# Designing a minibinder against RadC

The target was the DNA repair protein RadC from Eubacteriales, possibly a single domain of it. Its site included a largely hydrophobic helical surface bordered by strands and loops.

Target sequence: MGVHRNCCREGGMNMKIISYNLELDEERKPMLVKDFMCDYNVMHPDPESIYKMMSEVFHADRLAEERAWLISMNTKLEPKGIFEVSHGKINQSLIGIQEIFTRLLLSGGNHFVIVHNHPSGNPIPSNADYEITNRLIEAGKVMDIKLEDHIVIGDNSHPYFSMREHEPNIFS

Starting binder, 80 residues: DDDDDDDDDLDDDEFNNLNQQGYSSVISQAVQALVQALGQLMSDEDLSPEEAKALAKEMKELKKQIRRLLRELIRELKAQ

Here is the predicted structure of the unmutated complex.
Amino acid sequence: MGVHRNCCREGGMNMKIISYNLELDEERKPMLVKDFMCDYNVMHPDPESIYKMMSEVFHADRLAEERAWLISMNTKLEPKGIFEVSHGKINQSLIGIQEIFTRLLLSGGNHFVIVHNHPSGNPIPSNADYEITNRLIEAGKVMDIKLEDHIVIGDNSHPYFSMREHEPNIFS
Amino acid sequence: DDDDDDDDDLDDDEFNNLNQQGYSSVISQAVQALVQALGQLMSDEDLSPEEAKALAKEMKELKKQIRRLLRELIRELKAQ
Repeated sequence: MGVHRNCCREGGMNMKIISYNLELDEERKPMLVKDFMCDYNVMHPDPESIYKMMSEVFHADRLAEERAWLISMNTKLEPKGIFEVSHGKINQSLIGIQEIFTRLLLSGGNHFVIVHNHPSGNPIPSNADYEITNRLIEAGKVMDIKLEDHIVIGDNSHPYFSMREHEPNIFS
Repeated sequence: DDDDDDDDDLDDDEFNNLNQQGYSSVISQAVQALVQALGQLMSDEDLSPEEAKALAKEMKELKKQIRRLLRELIRELKAQ
């Protein structure tokens, strides 16, 4: 089955949102494989714009399970690609960090945003969410690839929580 | 100075294979090495401040190399 998906809207802006998988080729070397892509209105790097895109394209506000995504970005904060990342390991470990930075390095990202959803509809971050955020900030300083925000997506009543908006100093 | 003939001996087919697989293989190995070094630096292991600083500097240089290889790969794919 080919990878294609109706994009959430027409009306004519001029960027593409590309979701990737990281796969192995026939010689077992990594490659980025497009999962899907769609035309999209301009996504600005602010939290509300990211929330709208994640809701419209990935349905993040209405998934029944927790998911997490990496948005890899260029120096202009334009998306280079979006990856679903492993859930259960983010709050434990180095392994989640290694997974994230593998994808950033292979996509050539200079900045990134982490997004995850709370199926409960309550976007308030847990202590573990702050712990992994601080570790990603530390790793980003070492790698010179900057974490711009960690955004938690809720429901229509409480759409998102931007950690940068609430704790701007840890992202400076 | 005048004897870089080993670098000039790749024919076009081997160069293209190297770009398709070699850059992927070299890029993959460099990425894995860099990510493993990141794990080591971020663990609470006994690196001296000098060792940690040297490792971080080597990691930055490796990241720059990965970026150069990615630009070469993109340039070669565009020329196809």

At the start, V31, L34, L38 and L41 on the binder's second helix covered a patch that included target F101, L105, L106, V142 and M143. Below, target residues are labelled as such, and all others belong to the binder. Structures and the effects of replacements were both inferred from computer predictions, not measured. Each design was made from, and compared with, the best so far, called the reference.

## V31G, M42Y and L70F

These replacements were predicted to weaken binding greatly. V31 had rested against target T102, L105 and L106, M42 against target R135, E138 and A139, and L70 at the patch's edge. No reliable pose emerged. Glycine may have removed packing and loosened the helix, but either new aromatic ring could also have contributed.

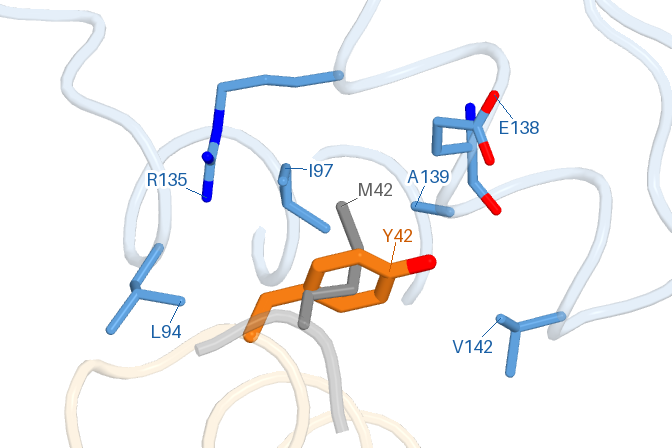
M42Y near target R135, E138 and A139, with the old side chain gray, the new one orange and target residues blue. Dashes in these pictures mark polar contacts in a single prediction; the text follows the consensus of the predictions, so the two can differ.

## S25T, V31I and L38F

This design was expected to hurt binding badly. I31 kept only target L106 of valine's partners. F38 reached target L94, I97 and Q98 but lost target F101, while position 25 still grazed target K29. The larger hydrophobic side chains may have fitted the patch less well.

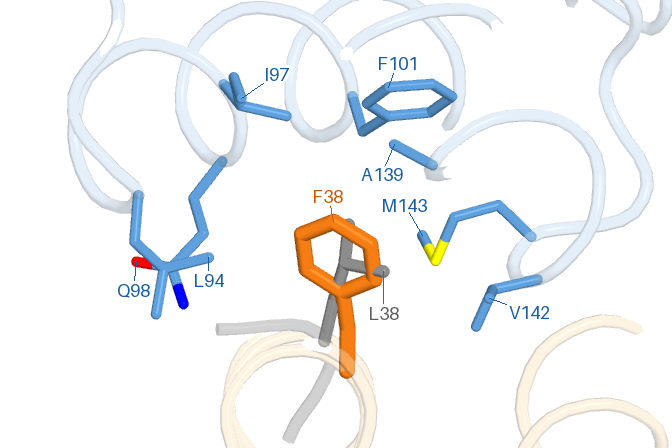
L38F among target L94, I97, Q98, F101 and M143.

## D5E, D11E and G22S

Together, these replacements were predicted to strengthen binding, and the design became the reference. Positions 5 and 11 made no lasting contact before or after. S22 gained a hydrogen bond to target D25, while nearby L18 and N19 formed backbone hydrogen bonds to target K34, and Q20 packed against target V33. Serine, less flexible than glycine, plausibly steadied this strand, though it was not tested alone.

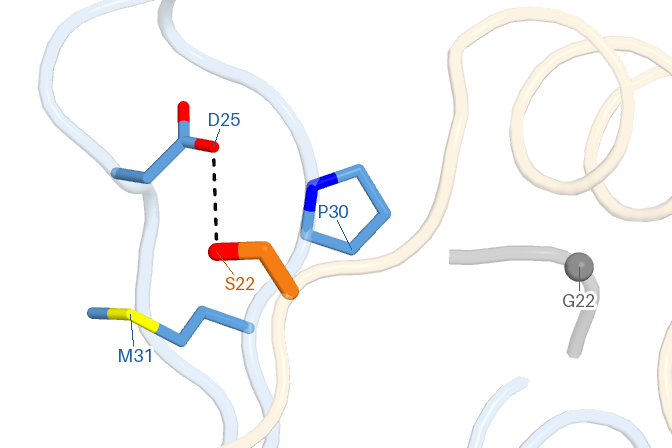
G22S near target D25, P30 and M31, with the old binder laid onto the new pose.

## L10I, D12V and L38P

Predicted binding diminished sharply with this set, and the binder could not be placed reliably. L38 had packed against target F101, A139, V142 and M143, and proline probably disrupted its helix. Valine also lacked the charge behind D12's salt bridge to target K80. L10 had made only glancing contact.

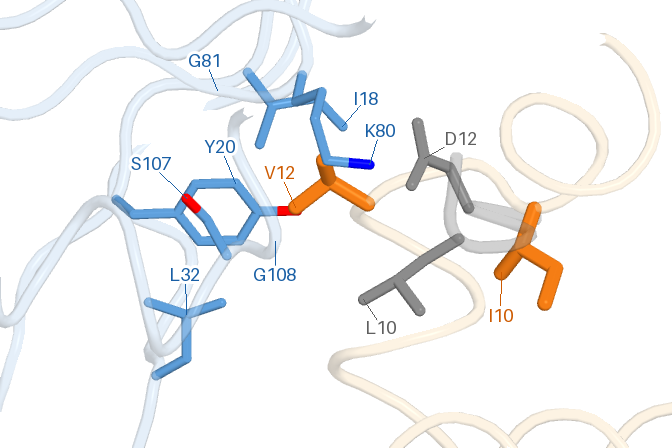
D12V and L10I near target K80 and G108, laid onto the earlier design's pose.

## F15L and Q21F

This pair was predicted to boost binding and was carried forward into a new reference. F21 kept the backbone hydrogen bond with target L32 and added packing against that residue. L15 gave up phenylalanine's faint contacts with target Y20, K34 and L106. An aromatic ring beside a leucine offered a plausible hydrophobic gain, although the two replacements were not separated.

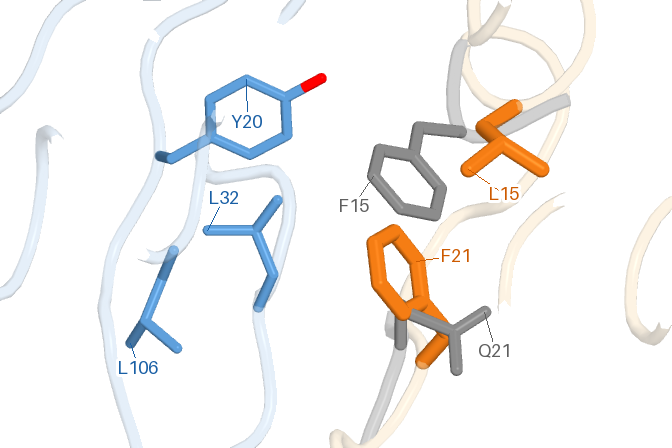
Q21F and F15L with target Y20, L32 and L106.

## I27V, S43G and L70R

The combination was predicted to diminish binding severely. V27 and G43 lost light contacts with target L106 and L94, respectively. R70 hydrogen-bonded to the backbone of target L105, but the binder shifted, and D9, L10 and N16 lost contacts with target N110, G108 and I18, respectively. Those losses may have outweighed the gains.

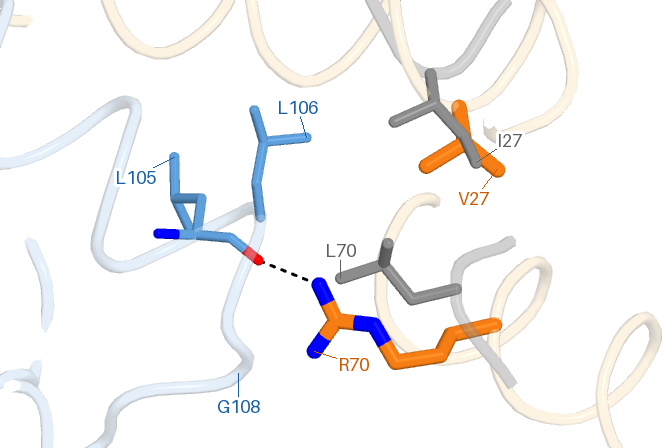
L70R and I27V beside target L105, L106 and G108.

## Q20F, F21L and L41D

These changes were expected to hurt binding greatly, and left no dependable pose. Q20 had packed against target M31 and V33, F21 against target L32, and L41 against target V142. A charged aspartate would be costly to bury beside valine, but the altered strand could also have been responsible.

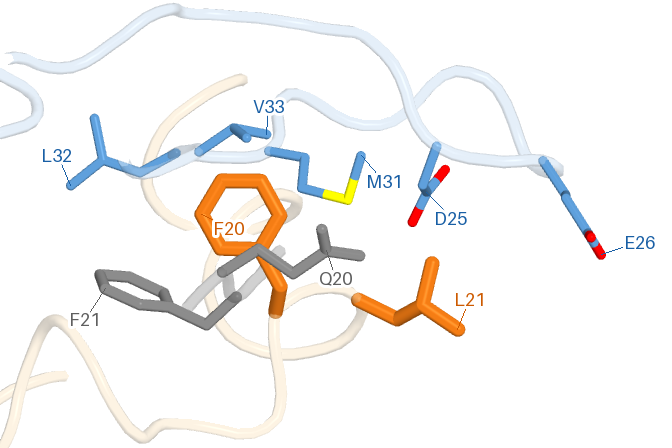
Q20F and F21L near target M31, L32 and V33, laid onto the earlier design's pose.

## N19Q and Q32M

Predicted binding was essentially unchanged by this pair, so the reference stayed. Q19 preserved the backbone pairing with target K34 and added a hydrogen bond to that backbone, without evident benefit. Position 32 had no steady partner in either form.

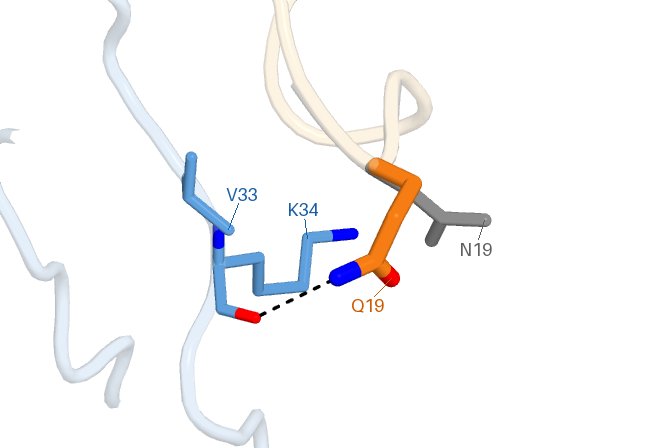
N19Q beside target V33 and K34.

## S25P and M59I

This design was predicted to weaken binding substantially. P25 brushed target E27 as well as target K29, and I59 still packed against target V142. However, the binder moved, and D9 lost its hold on target N74 and T75. Either rigid proline or branched isoleucine might have changed how the helices sat.

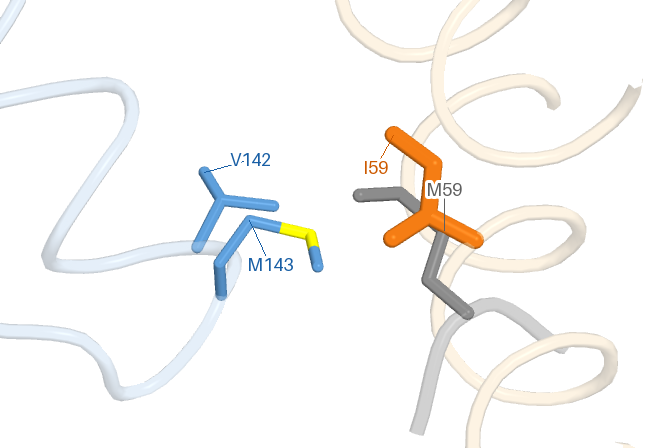
M59I beside target V142 and M143.

## S25P, S28G and K60R

These replacements left predicted binding about level and were not kept. P25 packed against target K29, G28 retained only a light touch on target P30, and position 60 remained without a steady partner. Proline's acceptance here cast suspicion on M59I in the previous design, unless the accompanying changes had compensated for it.

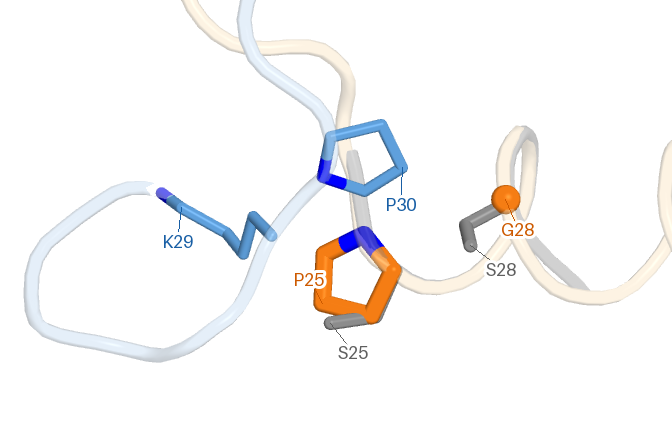
S25P and S28G with target K29 and P30.

## K60R and L70R

The two arginines were predicted to diminish binding greatly. R60 made no lasting contact. R70 again bonded to the backbone of target L105, and D9, L10 and N16 lost the same contacts as in the earlier L70R design. Since K60R had appeared in a neutral design, L70R was the likelier cause, perhaps because a long, charged side chain suited this hydrophobic edge poorly.

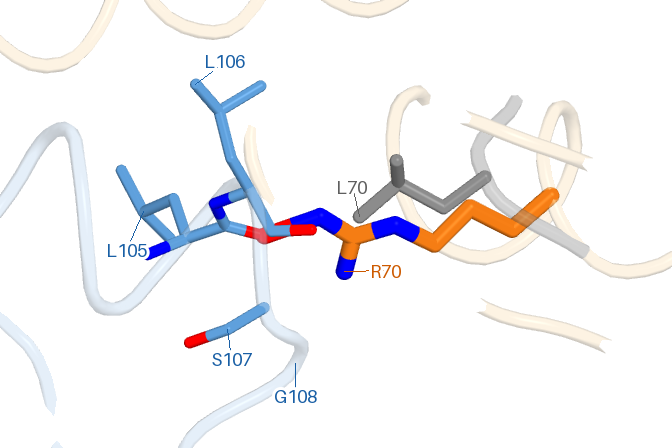
L70R near target L105, L106, S107 and G108.

## N19Q and S43G

This pair was expected neither to help nor to hurt, and the reference stood. Q19 kept its pairing with target K34 and added hydrogen bonds to the backbones of target G2 and K34. G43 lost serine's marginal contact with target L94, which therefore seemed dispensable.

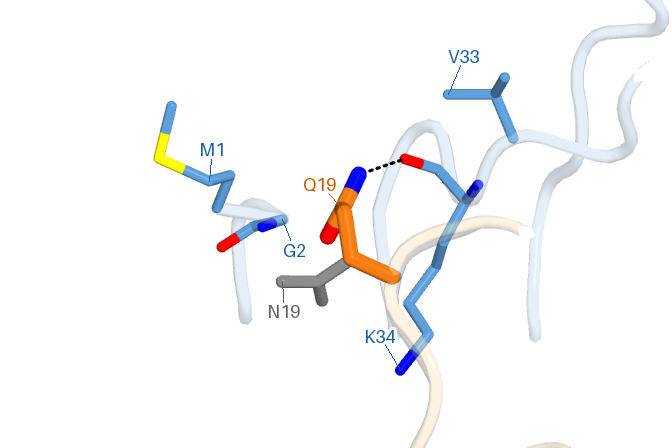
N19Q with target M1, G2, V33 and K34.

## D9N, N19S and S24F

Binding was predicted to weaken markedly with these replacements. N9 lost aspartate's contacts with target N74, T75 and N110, and S19 lost the backbone pairing with target K34. F24 found target M31, but the pose changed and D12's salt bridge to target K80 disappeared. The hydrogen bonds at position 9 may have needed a carboxylate acceptor, though that replacement was not isolated.

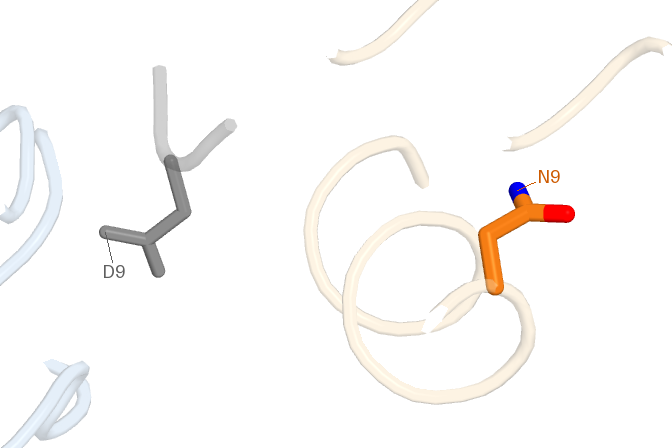
D9N, with the old binder laid onto the new pose and no target residue close enough to draw.

## L18I and N19Q

These conservative replacements made little difference to predicted binding and were not adopted. Both positions kept their backbone hydrogen bonds to target K34, and Q19 again added its extra bond. Reliance on backbone atoms probably explained the tolerance for similar side chains.

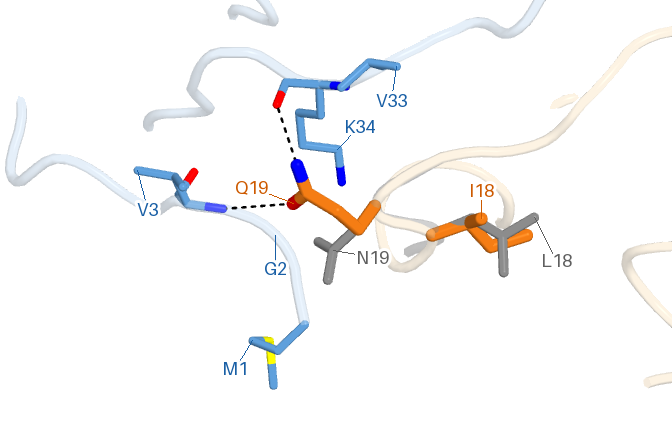
N19Q and L18I near target G2, V33 and K34.

## D1L, L34I and L41Q

This set was expected to hurt binding severely, and no trustworthy pose resulted. D1 had lacked a steady partner, whereas L34 had packed against target L105 and M143, and L41 against target V142. Altered branching at position 34, polarity at position 41, or both may have spoiled that hydrophobic face.

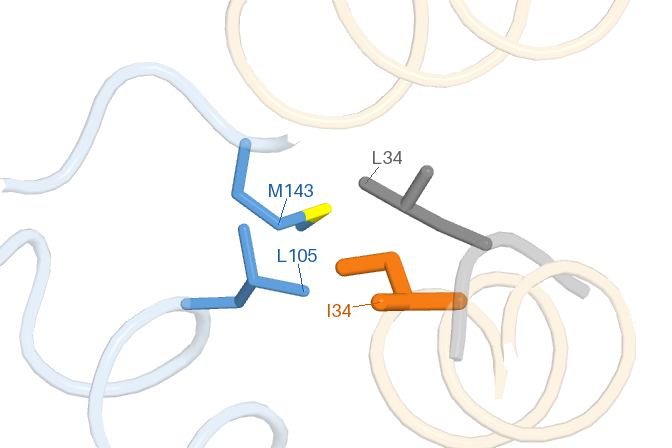
L34I beside target L105 and M143, laid onto the earlier design's pose.

## The best design: D5E, D11E, F15L, Q21F and G22S

The design carrying these replacements was best overall. Its interface was modelled with confidence, and it was predicted to bind far better than the start.

Final binder: DDDDEDDDDLEDDELNNLNQFSYSSVISQAVQALVQALGQLMSDEDLSPEEAKALAKEMKELKKQIRRLLRELIRELKAQ

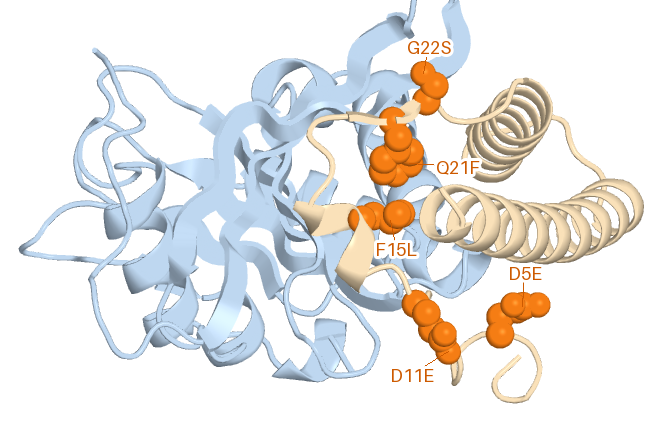
The whole final complex, with the target pale blue, the binder pale orange and side chains that differ from the start as orange spheres.

## What RadC wanted from a binder

The predictions favored an aliphatic helical face, with V31, L34, L38 and L41 covering the patch around target L105, V142 and M143. M42 and M59 extended that packing, while K63 and R67 hydrogen-bonded to neighboring target loops.

They also favored backbone pairing along target P30, L32 and K34, with aromatic F21 against target L32 and small, polar S22 bonding to target D25. Acidic D9 and D12 held the binder's loop against target T75, N110 and K80.

The predictions disfavored designs that put glycine, proline, polar residues or differently shaped hydrophobic residues at positions in the aliphatic face. Designs with isoleucine at 59, arginine at 70, or no acid at 9 or 12 also fared poorly. Because replacements came in groups, each of these individual preferences remained an inference.